Q: How can a binder grip a site where greasy side chains lie among acidic ones, covering the first kind without leaving the second short of polar partners? The target here is a bacterial DUF7661 domain-containing protein, and the binder is a nanobody.

Target sequence: MQKNLKFNAFGRIMLVERVQERWIVFWAGNEGKKRLAEDIILPSDLHEDEIAKFLTDILHEEATPERDEVVRI

Starting nanobody: QVQLQESGGGLVQPGGSLRLSCAASGSIASISAVGWYRQAPGKQREPVAISRSGRSPLYAEPVKGRFTISRDNAQNKVYLQMNSLKPEDTAVYYCWLWDRSRSRGSWGQGTQVTVSS

Here is the predicted structure of the unmutated complex.
Amino acid sequence: MQKNLKFNAFGRIMLVERVQERWIVFWAGNEGKKRLAEDIILPSDLHEDEIAKFLTDILHEEATPERDEVVRI
Amino acid sequence: QVQLQESGGGLVQPGGSLRLSCAASGSIASISAVGWYRQAPGKQREPVAISRSGRSPLYAEPVKGRFTISRDNAQNKVYLQMNSLKPEDTAVYYCWLWDRSRSRGSWGQGTQVTVSS
Repeated sequence: MQKNLKFNAFGRIMLVERVQERWIVFWAGNEGKKRLAEDIILPSDLHEDEIAKFLTDILHEEATPERDEVVRI
Repeated sequence: QVQLQESGGGLVQPGGSLRLSCAASGSIASISAVGWYRQAPGKQREPVAISRSGRSPLYAEPVKGRFTISRDNAQNKVYLQMNSLKPEDTAVYYCWLWDRSRSRGSWGQGTQVTVSS
């Protein structure tokens, strides 16, 4: 079973899929489309529970007072 | 857009050391996430060391205790000190940062590190 995870990254929706022991990151587009986020690469050994924190750590410059972390949804 | 250029790669014997340097075309003082990734032939690019403002650096498990990331904000440079090098460290090493002005990451061109006897 492929895992498909969804995150709210400071107002933008990220999709993260586990494929062949890799975490593949996409930005969600309109009407179910997605675009590969080639500039965001997660450690292959990251547990799924650690993804939101890793993304928060590397993208924190996008934070606002109202949105200060990446949230799994 | 900040442009990044790596240097300091080369051929080194196992157990040796190298210091990689990454020159940024603009200020990095306000950029919280800067780091180094590597890609061995036929493998995916993976994070090696990431410097985070106000937090301890992140290191990939295979390099903990051997590699040290640092930066010089006055000269807009990021460094990776690599000690006790092993053949499995052979890869192209890429400098990376998150560019808030474009809401995207920026990559350097890469520098080859080869660890071989």

A: It has to match both chemistries, using its framework and three CDR loops. Every structure and binding effect discussed here is computed rather than measured. Numbering runs sequentially along each chain, without an antibody scheme.

Q: What does p.Ser103Phe do to the nanobody?

A: Ser103, in CDR3, only grazes target Arg12 and Glu62. The variant ranks better and becomes the running best. Phe103 rests against both residues and target Trp27, so the ring probably covers a surface that serine can hardly reach.

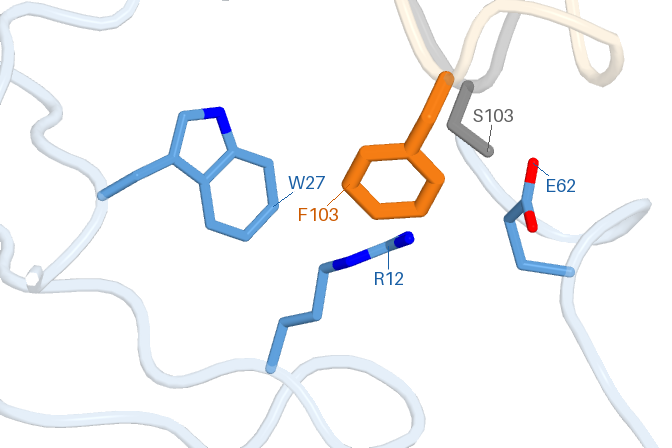
The p.Ser103Phe substitution beside target Arg12, Trp27 and Glu62, with the old side chain gray, the new one orange and target residues blue. Only one of the repeated predictions is pictured each time, with dashes for its possible hydrogen bonds; the text follows the consensus of the predictions, so the two can differ.

Q: What about adding p.Ala33Tyr + p.Arg52Trp + p.Gly105Pro?

A: Ala33 in CDR1 brushes target Ile58 and Glu61. Arg52 in CDR2 forms a salt bridge with target Asp57 and touches His60, while the backbone of Gly105 in CDR3 hydrogen-bonds to target Asp39. This variant ranks far worse, with no reliable pose. Crowding, the lost charge or proline's lack of a backbone NH could each contribute.

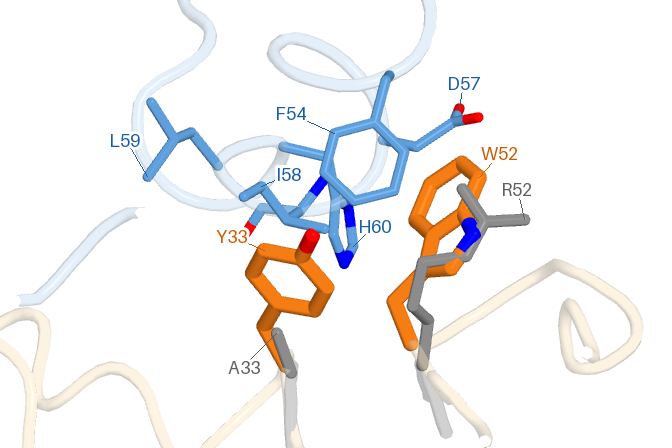
Substitutions p.Arg52Trp + p.Ala33Tyr, overlaid on the earlier pose near target Asp57, Ile58 and His60.

Q: And p.Ser32Leu + p.Arg55Lys + p.Trp96Leu?

A: Ser32 in CDR1 hydrogen-bonds to target His60 and Glu61, and Arg55 in CDR2 skims that histidine. Trp96 in CDR3 bonds to the target's Asp39 backbone and leans on its Ile58. Predicted binding is much worse, and the nanobody cannot be placed with confidence. Leucine cannot replace either side-chain hydrogen bond, which may matter, but no single substitution can be blamed.

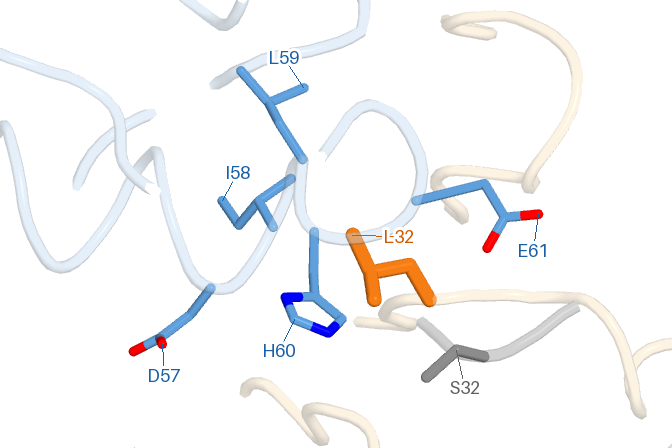
The p.Ser32Leu site, with target Asp57 through Glu61.

Q: How does the charge reversal p.Arg104Asp fare?

A: Arg104 in CDR3 sits near another positive residue, target Arg35. The substitution is predicted to be harmful. Asp104 just reaches target Asp39, perhaps trading one repulsion for another, and binder Ser32 loses its hydrogen bond to target His60.

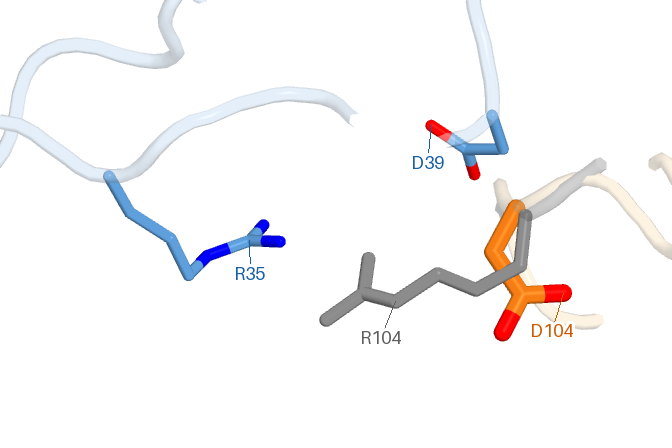
The p.Arg104Asp site, with target Arg35 and Asp39.

Q: What happens with p.Ile50Glu?

A: Ile50 in CDR2 lightly touches Phe54 and Ile58 on the target's helix. Glutamate is predicted to destabilize the complex greatly, leaving no dependable pose. A likely cause is the cost of burying a charge against those nonpolar residues.

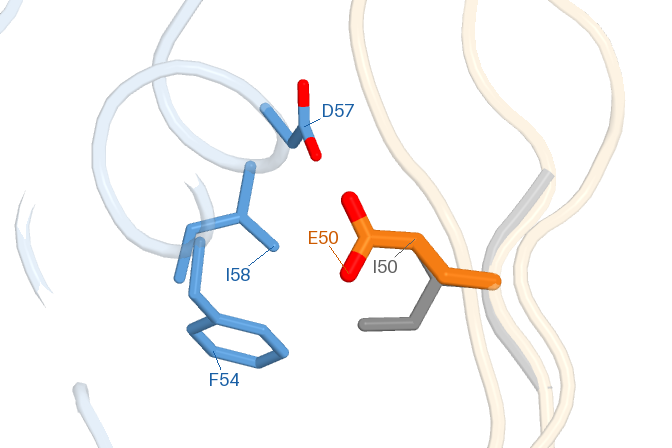
Substitution p.Ile50Glu, overlaid on the earlier pose near target Phe54, Asp57 and Ile58.

Q: What about p.Ile31Lys + p.Ser32Ala + p.Leu58Phe?

A: Ile31 in CDR1 grazes target Glu61, Ser32 bonds to target His60 and Glu61, and Leu58 in CDR2 lies against target Asp57. The combination is predicted to improve binding, and all three substitutions carry forward. Lys31 and Ala32 make only glancing contacts, but Phe58 settles against target Pro43 and Phe54. That nonpolar packing may outweigh the lost hydrogen bonds, though its contribution is not isolated.

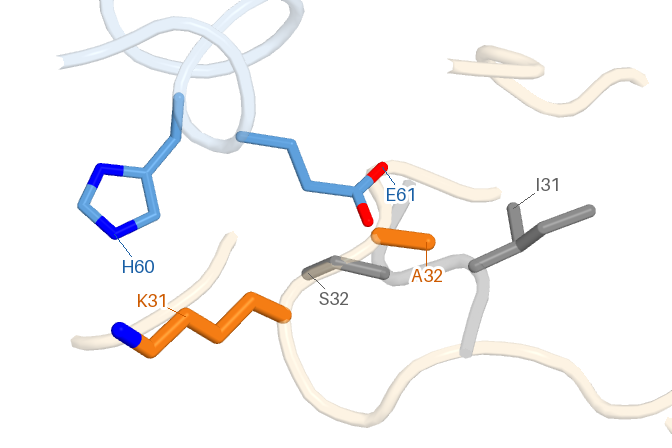
Substitutions p.Ser32Ala + p.Ile31Lys beside target His60 and Glu61.

Q: And p.Ala32His + p.Ile50Leu + p.Arg100Thr?

A: Ala32 scarcely reaches target Glu61, and Ile50 now rests on target Phe54 and Ile58. Arg100 in CDR3 bonds to the target's Glu61 backbone and forms a salt bridge with its Glu62. This variant ranks better and takes over as the running best. His32 lies against target Asp57 and His60, hydrogen-bonding to Asp57 and, through its backbone, to Glu61. Leu50 keeps the Phe54 contact, and Thr100 hydrogen-bonds to Glu62. The new polar network plausibly suits this acidic helix, but the credit belongs to the set.

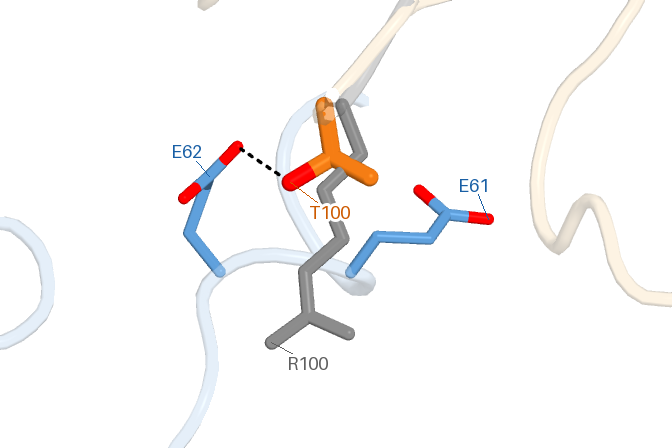
The p.Arg100Thr site, with target Glu61 and Glu62.

Q: What does p.His32Ser do on its own?

A: His32 engages target Asp57, His60 and Glu61. With serine restored, the nanobody is predicted to bind far worse. Ser32 makes only a hydrogen bond to Glu61, suggesting that it cannot stand in for the ring at Asp57.

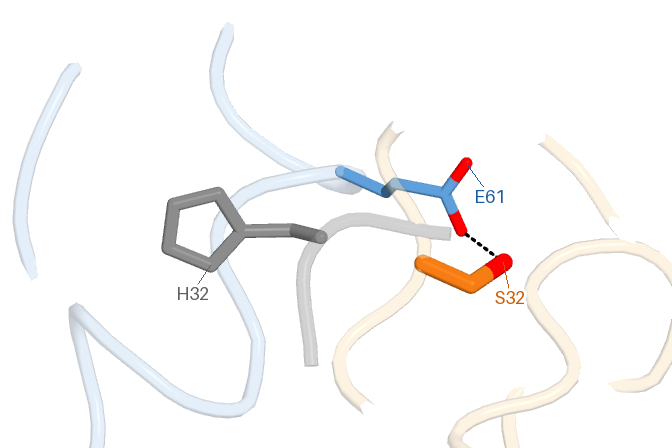
Substitution p.His32Ser beside target Glu61, with the old binder overlaid on the new pose.

Q: How about p.Lys31Thr + p.Phe103Leu + p.Gly105Lys?

A: Lys31 brushes target Glu61, Phe103 covers target Arg12, Trp27 and Glu62, and Gly105 bonds to target Asp39. The variant ranks far worse and has no trustworthy pose. Losing the ring or crowding the glycine's position might explain it.

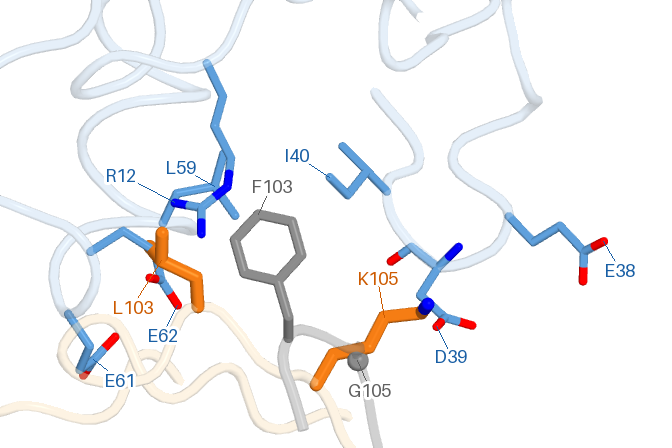
Substitutions p.Phe103Leu + p.Gly105Lys, overlaid on the earlier pose near target Arg12, Asp39 and Glu62.

Q: What is the prediction for p.His32Gln?

A: His32 spans target Asp57, His60 and Glu61, and replacing it is predicted to impair binding. Gln32 keeps just a faint contact with Glu61. Glutamine can also hydrogen-bond, so histidine's shape seems to matter along with its polarity.

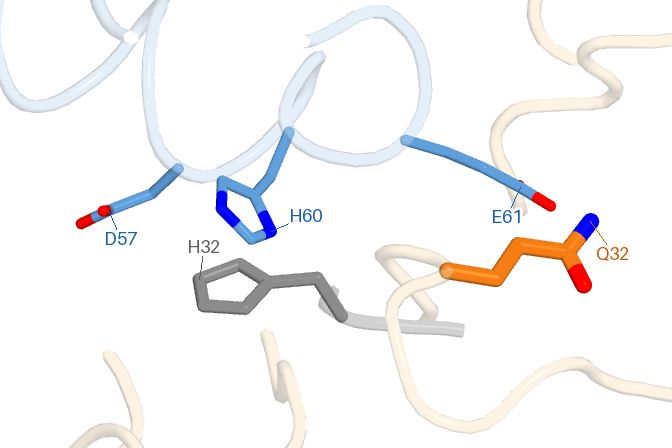
The p.His32Gln site, with target Asp57, His60 and Glu61.

Q: And for p.Arg55Ser + p.Phe58Val + p.Arg104Pro?

A: Arg55 now forms a salt bridge with target Asp57 while lying against the like-charged Lys53. Phe58 covers target Pro43 and Phe54, and Arg104 skims target Asp39. Together the substitutions are predicted to be very harmful, and the pose is uncertain. The lost charge pair, reduced packing and a stiffened loop are all possible causes.

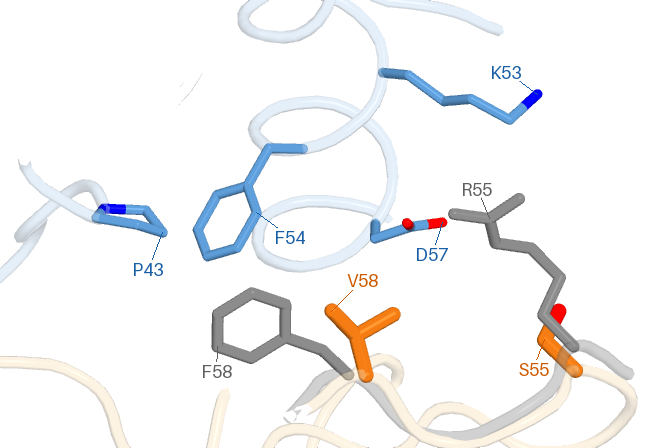
Substitutions p.Phe58Val + p.Arg55Ser, overlaid on the earlier pose near target Pro43, Lys53, Phe54 and Asp57.

Q: What follows from p.Leu50Gly?

A: Leu50 sits against target Phe54. The variant ranks far worse. Gly50 has no lasting contact, binder His32 loses its packing, and Thr100 loses its bond to target Glu62. Removing the side chain probably leaves a gap that unsettles the wider interface.

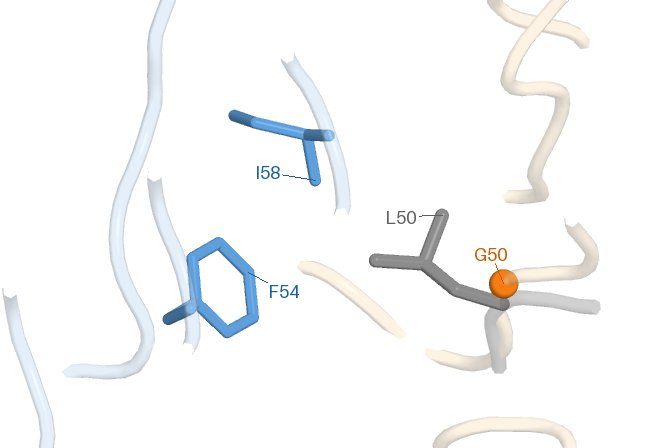
The p.Leu50Gly site, with target Phe54 and Ile58.

Q: What about p.His32Tyr + p.Arg55Asn + p.Trp98Tyr?

A: His32 and Arg55 both engage target Asp57. Trp98 in CDR3 nestles against target Ile40 and Leu59 and hydrogen-bonds to Glu62. The set is predicted to impair binding severely. Tyr32 and Asn55 hold no steady contacts, while Tyr98 touches target Asp39, Ile40 and Leu59 without the Glu62 bond. Depriving two target acids of partners is a plausible cause.

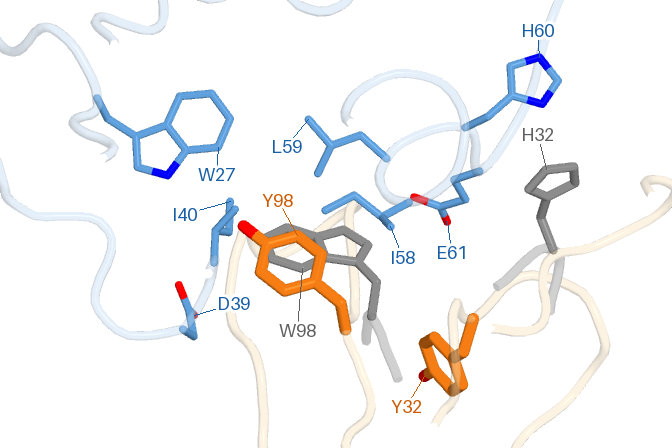
Substitutions p.Trp98Tyr + p.His32Tyr near target Asp39, Ile40, Leu59, His60 and Glu61.

Q: And p.Trp98Tyr alone?

A: Trp98 links target Ile40 and Leu59 with Glu62, and this single substitution also ranks far worse. Tyr98 touches target Asp39, Ile40, Ile58 and Leu59 but misses the Glu62 bond, and binder His32 loses much of its hold. Tryptophan's size and the position of its NH apparently suit the site in a way tyrosine does not.

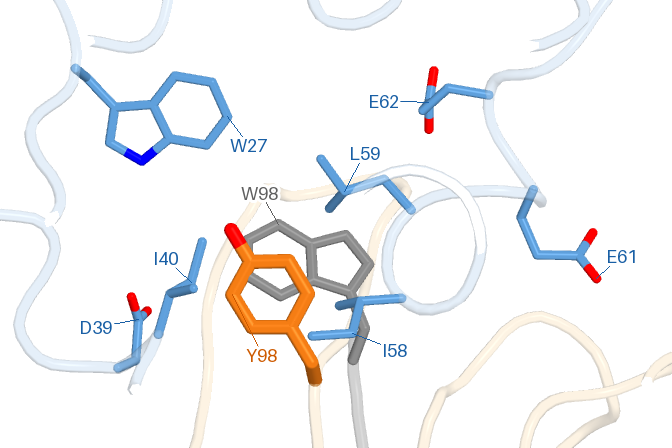
The p.Trp98Tyr site, with target Asp39, Ile40, Ile58, Leu59 and Glu62.

Q: How does p.Ser30Gly + p.His32Ser + p.Phe103Ser compare?

A: Ser30 in CDR1 grazes target Glu61, His32 engages target Asp57, His60 and Glu61, and Phe103 covers target Arg12, Trp27 and Glu62. This variant is predicted to bind worse. Gly30 and Ser103 make only slight contacts, while Ser32 bonds to the target's Ile58 backbone and Glu61 and touches its His60. That arrangement may be why the setback is smaller than with p.His32Ser alone, though the contacts do not settle it.

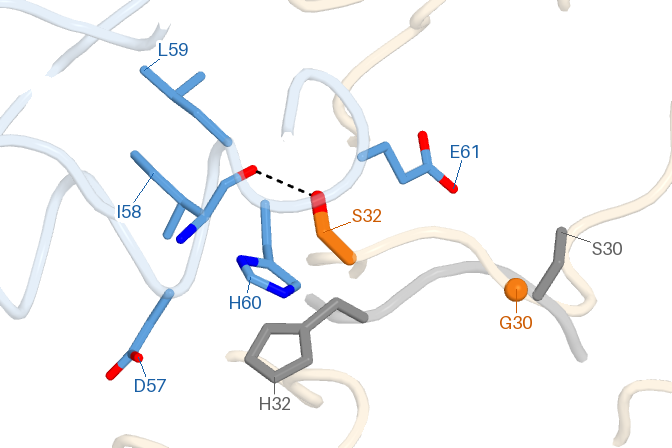
Substitutions p.His32Ser + p.Ser30Gly beside target Asp57 through Glu61.

Q: What does p.Ala33Lys + p.Thr100Met + p.Gly105Leu do?

A: Ala33 rests on target Ile58, Thr100 touches target Glu61 and bonds to Glu62, and Gly105 bonds to target Asp39. The combination is predicted to destabilize the complex greatly, and no reliable pose emerges. All three residues grow, so crowding is a reasonable guess.

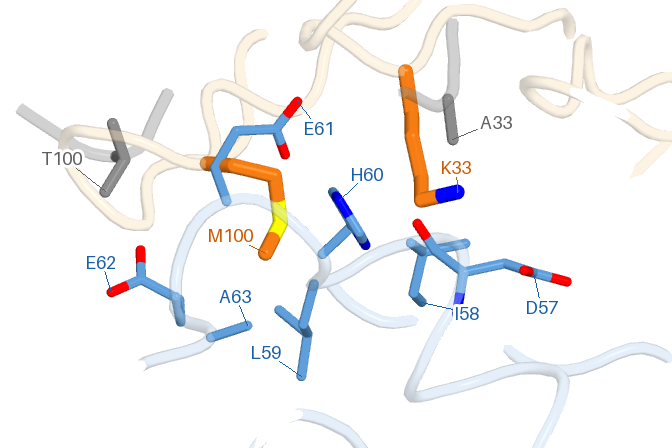
Substitutions p.Ala33Lys + p.Thr100Met, overlaid on the earlier pose near target Ile58, Glu61 and Glu62.

Q: And p.Leu50Asp?

A: Leu50 contacts target Phe54. With aspartate there, the variant ranks far worse and cannot be confidently placed. Taken with glutamate and glycine, this suggests that the position needs nonpolar bulk.

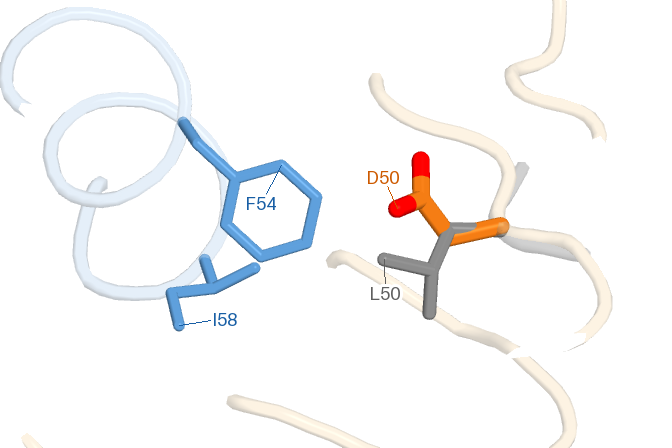
Substitution p.Leu50Asp, overlaid on the earlier pose near target Phe54 and Ile58.

Q: Which design is best overall?

A: It carries p.Ile31Lys + p.Ser32His + p.Ile50Leu + p.Leu58Phe + p.Arg100Thr + p.Ser103Phe. It ranks far better than the start, and its interface is predicted with confidence.

Final nanobody: QVQLQESGGGLVQPGGSLRLSCAASGSIASKHAVGWYRQAPGKQREPVALSRSGRSPFYAEPVKGRFTISRDNAQNKVYLQMNSLKPEDTAVYYCWLWDTSRFRGSWGQGTQVTVSS

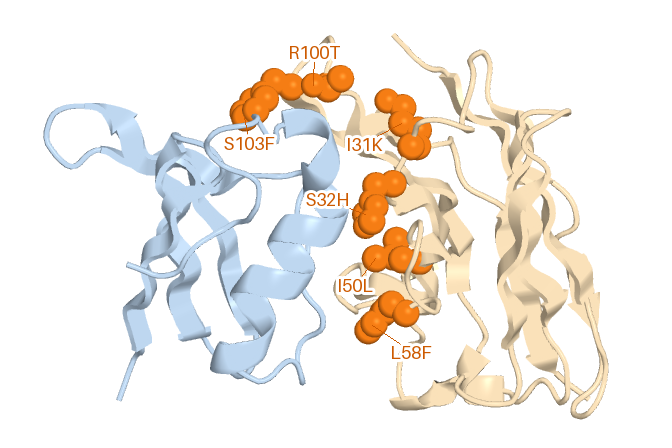
The final complex, with the target pale blue, the binder pale orange and side chains that differ from the start as orange spheres.

Q: What does this target want from a binder?

A: The predictions favor nonpolar packing flanked by partners for the target's acids. Single substitutions give the clearest support to binder His32 at target Asp57 and His60, an aliphatic residue such as Leu50 on target Phe54, Trp98 joining target Ile40, Leu59 and Glu62, and Phe103 against target Arg12 and Trp27.

Evidence from combined substitutions is less direct. It favors binder Phe58 on target Pro43 and Phe54, Arg52 and Arg55 beside target Asp57, Thr100 at target Glu62, Trp96 at target Asp39 and Ile58, and small residues at binder positions 33 and 105. Framework residues Tyr37, Arg45, Pro47 and Trp107 surround target Ile41, although no variant tests them.

The predictions disfavor an acid or glycine at binder position 50, aspartate at 104, and serine or glutamine in place of His32. They also warn against assuming that similar residues are interchangeable, since even tyrosine for Trp98 carries a large predicted cost.